# Side-chain replacements in an antibody against a phage head-tail connector protein

The target was a phage head-tail connector protein from Bacillaceae, possibly a single domain of the full protein. The site was a mostly helical surface, with small and aliphatic side chains flanked by charged ones.

Target sequence: MPITTVVNVKAVIGSKYKDDRIIALIPMVENDIRSYCNDSFAEGIPEEYELNAIKMIQFHLENKAGLTNEGLSRHSVGYSTEYPKSITRGLKRKLVW

Starting antibody Fv: VH: QVQLVQSGAEVKKPGSSVKVSCKASGGNFEDYIISWVRQAPGQGLEWMGWILPGEGATNYAQKFQGRVIITADESSNTAYMELNSLKSEDTAVYYCAKHPDDDDDDDDGDFSGALDIWGQGTMVTVSS VL: DIVLTQTPLSLPVSLGDQASISCRSSQSVLDDYGYTYLHWYLQKPGQSPKLLIYKISNRASGVPDRFSGSGSGTDFTLKISRVEAEDLGVYFCSQVDYQLIYTFGAGTKLELK

Co-folded model of the target and the binder:
Amino acid sequence: MPITTVVNVKAVIGSKYKDDRIIALIPMVENDIRSYCNDSFAEGIPEEYELNAIKMIQFHLENKAGLTNEGLSRHSVGYSTEYPKSITRGLKRKLVW
Amino acid sequence: QVQLVQSGAEVKKPGSSVKVSCKASGGNFEDYIISWVRQAPGQGLEWMGWILPGEGATNYAQKFQGRVIITADESSNTAYMELNSLKSEDTAVYYCAKHPDDDDDDDDGDFSGALDIWGQGTMVTVSS
Amino acid sequence: DIVLTQTPLSLPVSLGDQASISCRSSQSVLDDYGYTYLHWYLQKPGQSPKLLIYKISNRASGVPDRFSGSGSGTDFTLKISRVEAEDLGVYFCSQVDYQLIYTFGAGTKLELK
Repeated sequence: MPITTVVNVKAVIGSKYKDDRIIALIPMVENDIRSYCNDSFAEGIPEEYELNAIKMIQFHLENKAGLTNEGLSRHSVGYSTEYPKSITRGLKRKLVW
Repeated sequence: QVQLVQSGAEVKKPGSSVKVSCKASGGNFEDYIISWVRQAPGQGLEWMGWILPGEGATNYAQKFQGRVIITADESSNTAYMELNSLKSEDTAVYYCAKHPDDDDDDDDGDFSGALDIWGQGTMVTVSS
Repeated sequence: DIVLTQTPLSLPVSLGDQASISCRSSQSVLDDYGYTYLHWYLQKPGQSPKLLIYKISNRASGVPDRFSGSGSGTDFTLKISRVEAEDLGVYFCSQVDYQLIYTFGAGTKLELK
């Protein structure tokens, strides 16, 4: 089950973006949440993270295809897009010992 | 009008790789999804994967996961499909195809996922 | 995974006949999100496939009105009211899901008797 739907995304950010682009971004932002939280979420990403996912999608759509300074800030093997803290707020990182 | 023009036919040996190009003219290349579909001689169509060029998002059919890499170069409006570890059963015509530019209705926001424009195909022959 | 079963695999016709091609999905193609549909393509000999019908019943640009699509749930049909020589070729149905994962049927060859 995906973390969000095109209907829910458009309810938050409006309808100016093509549905296909929104849909194609869903699996990418799901992986970004998994990486940020250091958790595979084998049973599904918590529904409480839906707004984080929608904001990540909006970030990509508004910031021209990862050519933003946030996209350019990726550093090393295993990296993901660095999102503003306003977008990642509430995502809980799983501790690694 | 969008047109998709593919690279020429290739003959490859088993174990090698092939990289087929698909150059788009017209439309906003960064905004539409390019799919790759292949057809073995006398056989049906088999979807391999797609790319959203602007964001670089990709998805691959399970059968090809780990062997196929789809990329795009926005500066040249060109998508690429690379298939590694070729076998004789990979002999096929490889097509690129795009989603419709105007699959959004003005009042429903639907997507279709249809493949409305297809490249001419690239024959890849894998033989020893 | 979704499997699309087309019947018949070969459909011999005379020009002017009505033709009917079936596509059956192993799972309902009704999208829980309202966005997954079945499409039809025609591949004429020596050509790339071309979109014929999208979203079950909508004709693509330039497709004559003798082509119609219908169906729901798991059972879908493409009909040609009067077959013309230009209609000969292989017809494929395709399903795309809400993650844009594609499945194609094996094809139905429309050919002269």

No binding was measured; every structure and effect described here came from computational prediction. Antibody residues are marked HC (heavy chain) or LC (light chain) and numbered sequentially along each chain, while unmarked residues belong to the target.

In the starting model, CDR-H2 lay across R21, A24, L25 and M28. CDR-H1 and CDR-H3 reached the stretch from D19 to I23, and the light chain touched I23 and the N-terminal region from P2 to V7. Each variant was built on the best design up to that point, the working design, and compared with it.

## LC L100M

LC L100M, when placed in the starting design, left predicted binding about where it was. The CDR-L3 leucine had rested on I23, and the longer, more flexible methionine also reached D20 and A24. HC F111 picked up packing against D19 and D20 as well. The wider contact brought no clear benefit, and the leucine stayed.

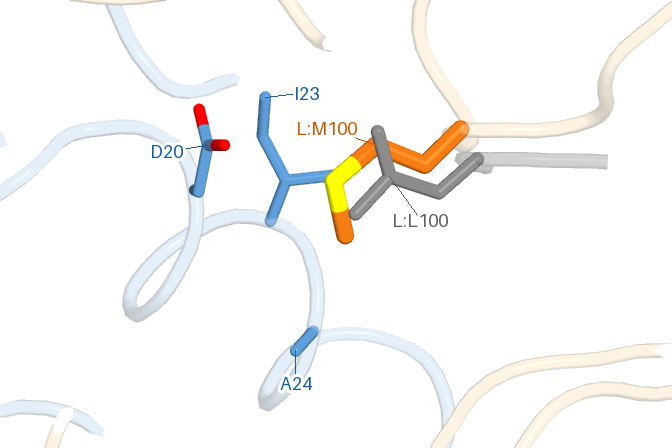
LC L100M beside D20, I23 and A24, with the old side chain in gray, the new one in orange and target residues in blue. Only one of the repeated predictions is pictured each time, with dashes for its possible hydrogen bonds; the description keeps to bonds found in a majority of the models.

## HC L52F/D104N

For HC L52F/D104N, the prediction was weaker binding. HC L52 in CDR-H2 had sat against R21, A24 and L25, whereas HC D104 in CDR-H3 only grazed K18. The variant could not be placed reliably on the target. A rigid ring may have crowded the leucine's site, but the lost charge could also have mattered. Neither replacement was kept.

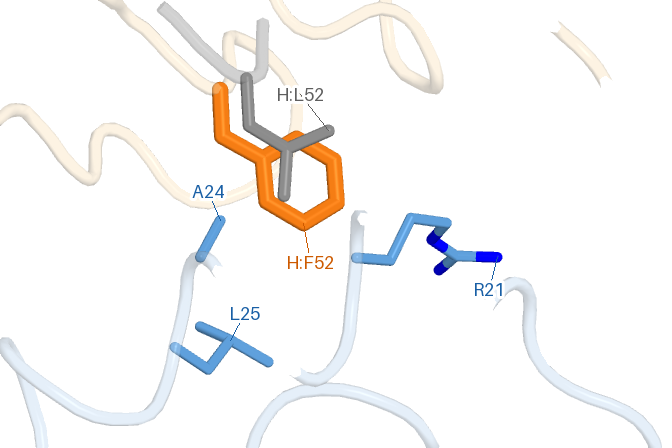
HC L52F shown with target residues R21, A24 and L25.

## HC E55Y

With HC E55Y, the antibody's predicted affinity rose. The CDR-H2 glutamate had formed a salt bridge with R21 while lying against L25 and H60. Tyrosine packed against all of these and extended to L61 and K64. The pose shifted, bringing HC W50 onto P27, and HC H99 lost its hydrogen bond to D20. Covering this partly nonpolar patch with a ring was apparently worth more than the ion pair. This variant became the working design.

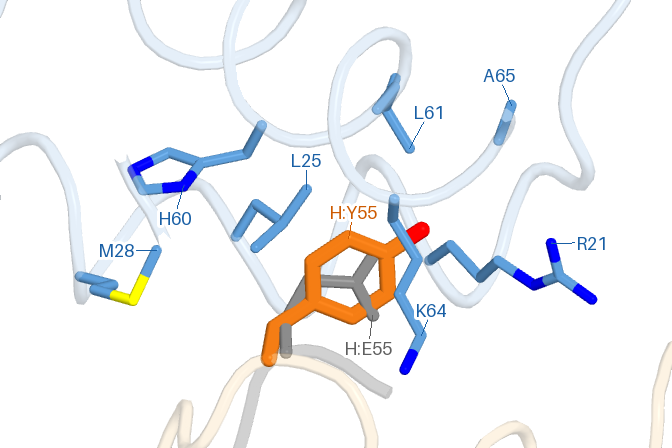
HC E55Y among R21, L25, M28, H60, L61, K64 and A65.

## LC T36N/L100M

Following LC T36N/L100M, computed binding was enhanced. LC position 36, in CDR-L1, had no persistent target contact as either residue, and LC M100 covered I23 and A24 just as the leucine by then did. Elsewhere, HC D102 gained a backbone hydrogen bond with K18, and HC W50 left P27. The methionine alone had been neutral, but in a different background, so the gain could not be assigned to either replacement. Both were carried forward.

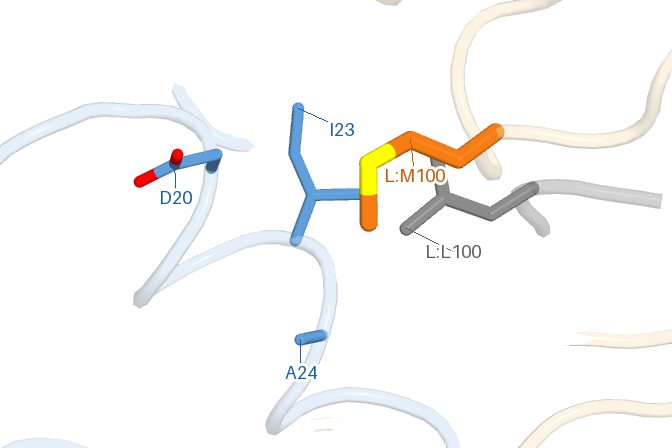
LC L100M next to D20, I23 and A24.

## HC A57L

Introducing HC A57L shifted predicted binding sharply for the worse. The CDR-H2 alanine had packed against M28, and with leucine there the model found no dependable pose. A methyl group already in contact with the target may leave little room for three more carbons, however well their hydrophobicity suits a methionine. The alanine was retained.

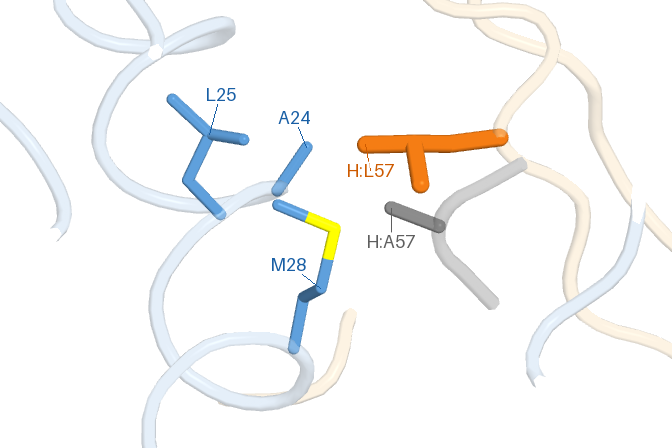
HC A57L with A24, L25 and M28 of the target.

## HC I33Q

The computed verdict on HC I33Q was much weaker binding. The CDR-H1 isoleucine had lain against D20. Glutamine could in principle hydrogen-bond to an aspartate, yet no convincing complex emerged. The compact, branched shape of isoleucine probably mattered more than a polar match to its neighbor, and it stayed in the working design.

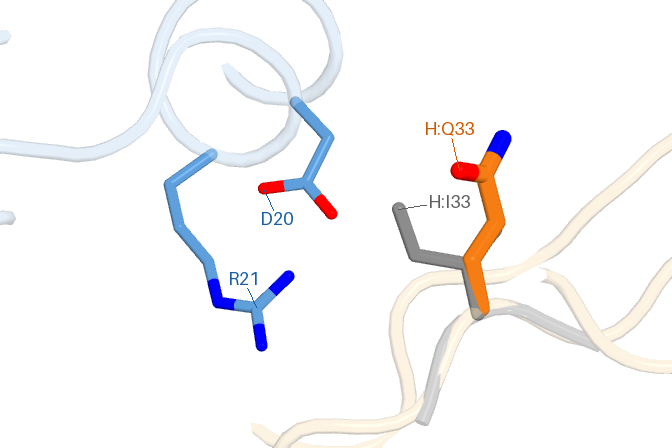
HC I33Q near D20 and R21, with the variant overlaid on the earlier design's pose.

## LC M100H

When the antibody was modified by LC M100H, its expected affinity fell steeply. Methionine had spanned I23 and A24, while histidine touched only I23. Both target side chains are nonpolar, so a stiff, polar imidazole was plausibly a poorer partner than either leucine or methionine. The replacement was dropped.

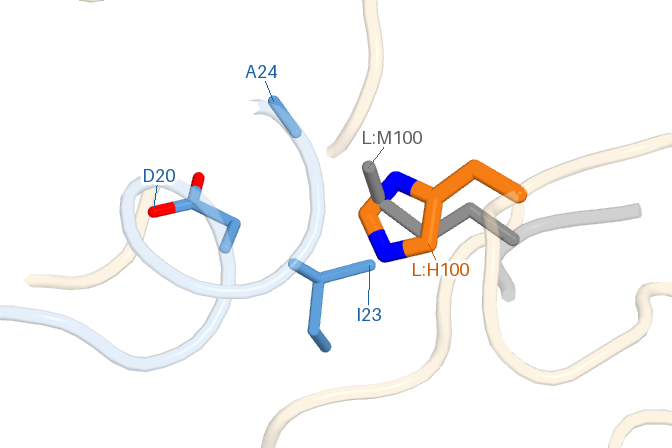
LC M100H alongside D20, I23 and A24.

## HC D31V

After HC D31V, modelled binding was essentially unaltered. This CDR-H1 aspartate had begun with a salt bridge to R21, but in the working design it packed against the arginine and made a backbone hydrogen bond with it. Valine kept only the packing, which suggested that the carboxylate was contributing little. With nothing gained, the aspartate remained.

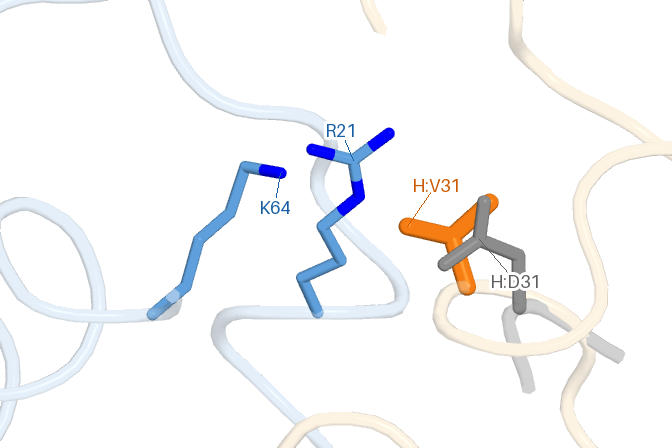
HC D31V shown with R21 and K64.

## HC L52M

Placed in the working design, HC L52M moved predicted binding unfavorably. Methionine met R21 and A24 as leucine had, but a salt bridge from HC E30 to K64 and the backbone hydrogen bond between HC D102 and K18 disappeared. The unchanged local partners offered no explanation, although leucine's branched shape may have seated the loop better. Leucine was kept.

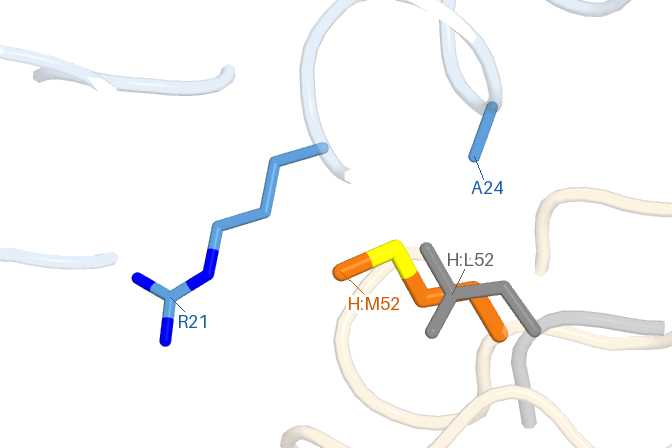
HC L52M against R21 and A24.

## LC Y98E

For LC Y98E, the predicted call was better binding. The CDR-L3 tyrosine had packed against P2, whereas glutamate only brushed I23. The HC E30 salt bridge to K64 and the HC D102 backbone hydrogen bond to K18 were lost here too, so neither seemed essential. The contacts did not account for the improvement, though the ring on P2 was evidently dispensable. The glutamate joined the working design.

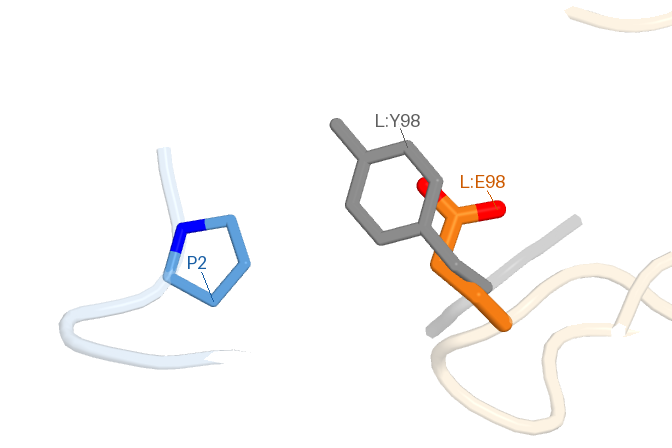
LC Y98E with target residue P2.

## HC A57V

With HC A57V, the antibody's computed affinity dropped a long way. Where alanine had fitted against M28, valine gave no trustworthy placement on the target. Valine is smaller than leucine but branches right beside the backbone. The two results together pointed to a tight space, and alanine again stayed.

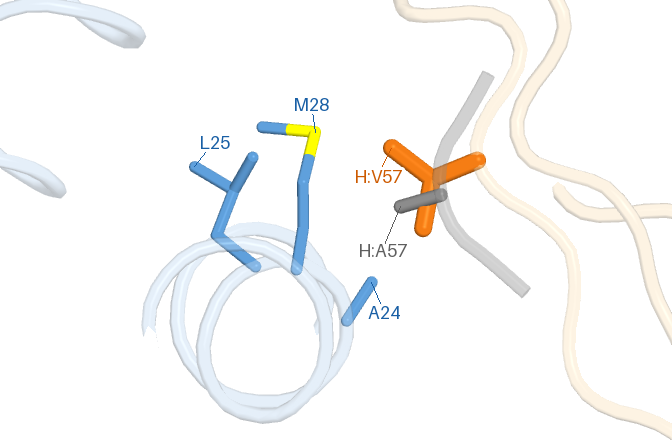
HC A57V beside A24, L25 and M28.

## HC D102E

Following HC D102E, predicted binding was reduced. By this stage the CDR-H3 aspartate formed a salt bridge with K18. Glutamate merely packed against that lysine and reached on to D20, hydrogen-bonding to the backbone of D19 and D20. HC D31 also lost its backbone hydrogen bond with R21. The extra methylene brought the carboxylate close to that of D20, probably trading attraction for repulsion, and the replacement was set aside.

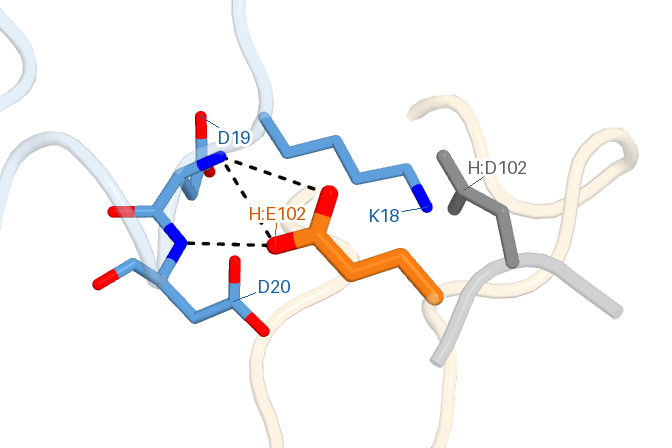
HC D102E near K18, D19 and D20, with the previous antibody overlaid on the new pose.

## HC Y55E/LC Q99W

HC Y55E/LC Q99W, put into the working design, shifted modelled binding very unfavorably. The tyrosine had covered L25 and H60. In a shifted pose, glutamate touched these and M28, with a hydrogen bond to H60 and a backbone hydrogen bond with R74, but did not recover its salt bridge to R21. In CDR-L3, tryptophan lay against P2 as glutamine had. Loss of the tyrosine was a likely contributor given the earlier HC E55Y result, although the tryptophan's share was unknown. Both were discarded.

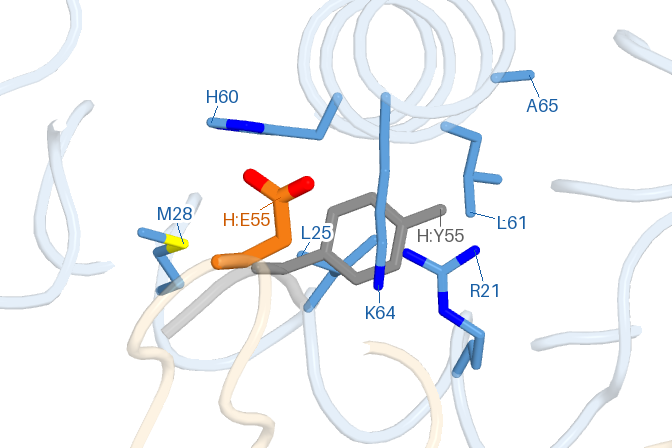
HC Y55E among R21, L25, M28, H60, L61, K64 and A65.

## HC D101E

On HC D101E, the computed verdict was worse binding. The CDR-H3 aspartate had made only glancing contact with K18, and glutamate made no lasting contact at all, while HC Y55 gained packing against L61. Such small changes did not readily explain the decline. The shorter side chain was retained.

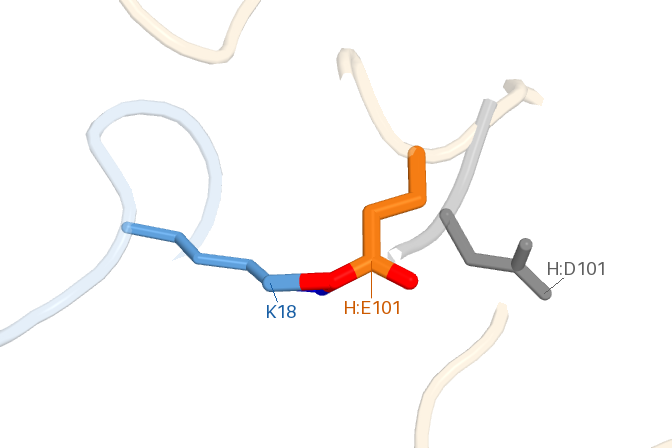
HC D101E shown with K18.

## HC F111L

Once the antibody carried HC F111L, its predicted affinity fell. The CDR-H3 phenylalanine had lain across D20 and I23, and leucine kept only D20. Hydrophobicity alone was apparently not enough, with the ring's length and breadth needed to reach I23. Phenylalanine stayed.

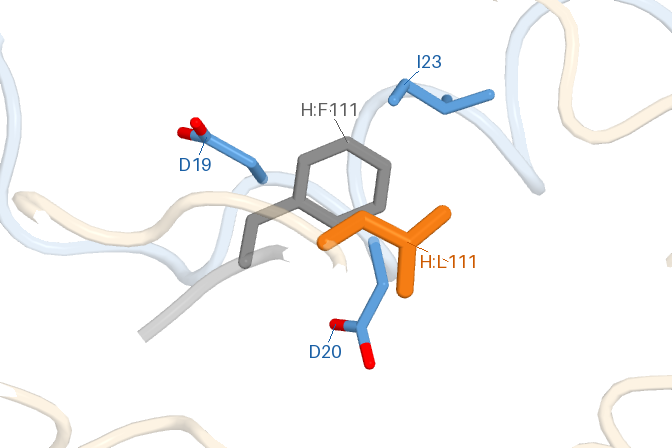
HC F111L next to D19, D20 and I23.

## HC I33Y

After HC I33Y, expected binding was greatly reduced. Isoleucine had simply packed against D20, whereas tyrosine hydrogen-bonded to both its side chain and its backbone and also touched A24. But the pose moved, and although HC E30 regained K64 and HC Y55 reached L61, HC L52 came off A24 and HC A57 came off M28. The new bonds seem to have come at the expense of CDR-H2 packing. As with glutamine, a longer, more polar side chain was not kept.

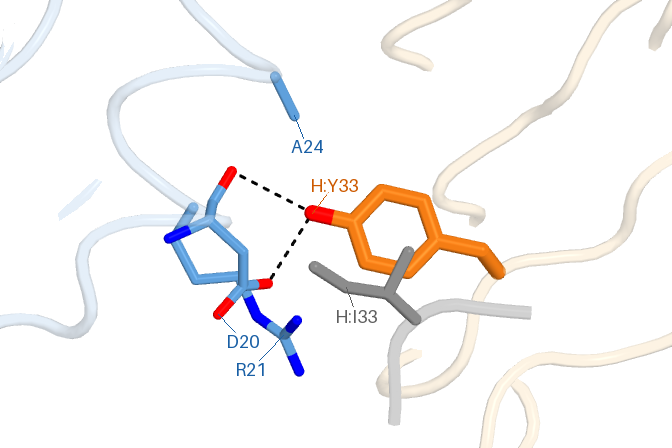
HC I33Y with D20, R21 and A24.

## HC Y55S

HC Y55S, when placed in the working design, shifted predicted binding strongly downward. Serine gave up the tyrosine's contacts with L25 and H60 and lay against M28 instead, in an altered pose that took HC N59 off P27. A hydroxyl without the ring was evidently no substitute, which fitted the preference for tyrosine over glutamate. The tyrosine remained.

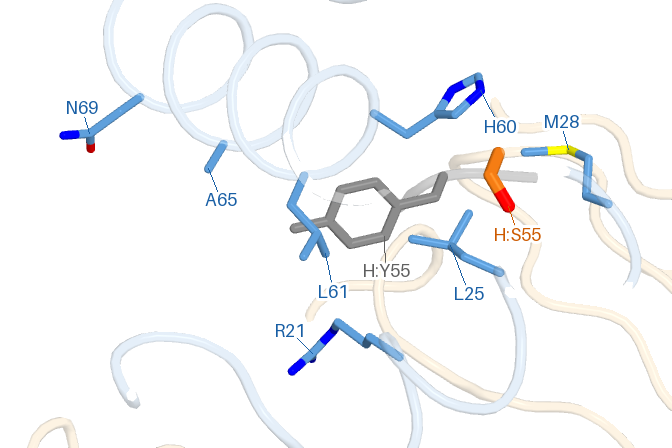
HC Y55S among R21, L25, M28, H60, L61, A65 and N69.

## The resulting design

The best design carried HC E55Y and LC T36N/Y98E/L100M. It was predicted to bind far better than the starting antibody, although its modelled interface was only moderately certain.

Final sequence: VH: QVQLVQSGAEVKKPGSSVKVSCKASGGNFEDYIISWVRQAPGQGLEWMGWILPGYGATNYAQKFQGRVIITADESSNTAYMELNSLKSEDTAVYYCAKHPDDDDDDDDGDFSGALDIWGQGTMVTVSS VL: DIVLTQTPLSLPVSLGDQASISCRSSQSVLDDYGYNYLHWYLQKPGQSPKLLIYKISNRASGVPDRFSGSGSGTDFTLKISRVEAEDLGVYFCSQVDEQMIYTFGAGTKLELK

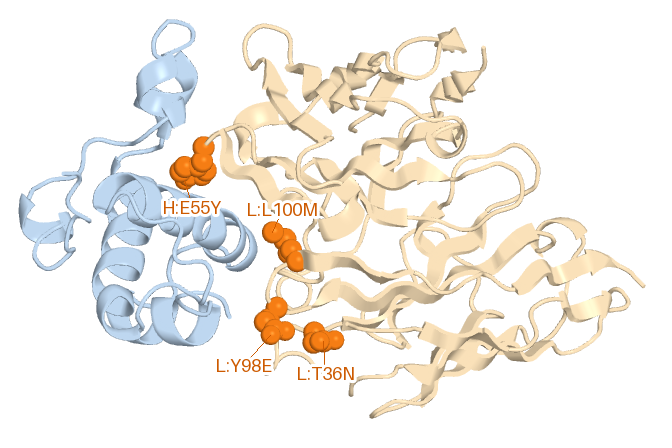
The final complex, with the target in pale blue, the antibody in pale orange and side chains that differ from the start as orange spheres.

## What the target wanted from a binder

The predictions favored close packing along the helical stretch from D20 to M28. In CDR-H2, that meant an aromatic ring at HC 55 over L25 and H60, leucine at HC 52 against R21 and A24, and a side chain as small as alanine at HC 57 against M28. They also favored a compact isoleucine at HC 33 on D20, phenylalanine at HC 111 across D20 and I23, and an aliphatic chain, methionine or leucine, at LC 100 over I23 and A24.

Toward the edges, aspartate was preferred to glutamate at HC 101 and HC 102, near K18, while HC 31 tolerated valine. Glutamate was preferred to tyrosine at LC 98 for reasons that remained unclear, and LC N36 was supported only in combination with LC M100. HC W50 on A24, HC N59 on P27 and LC Y35, which packed on V6 and V7 and hydrogen-bonded to K10 and D19, were part of the final interface but were never varied.

The predictions argued against added bulk at HC 57, longer polar side chains at HC 33, histidine at LC 100, loss of the ring at HC 55 or HC 111, and extending the acid at HC 102 toward D20. Extra hydrogen bonds did not rescue the variants that gave up the favored fit.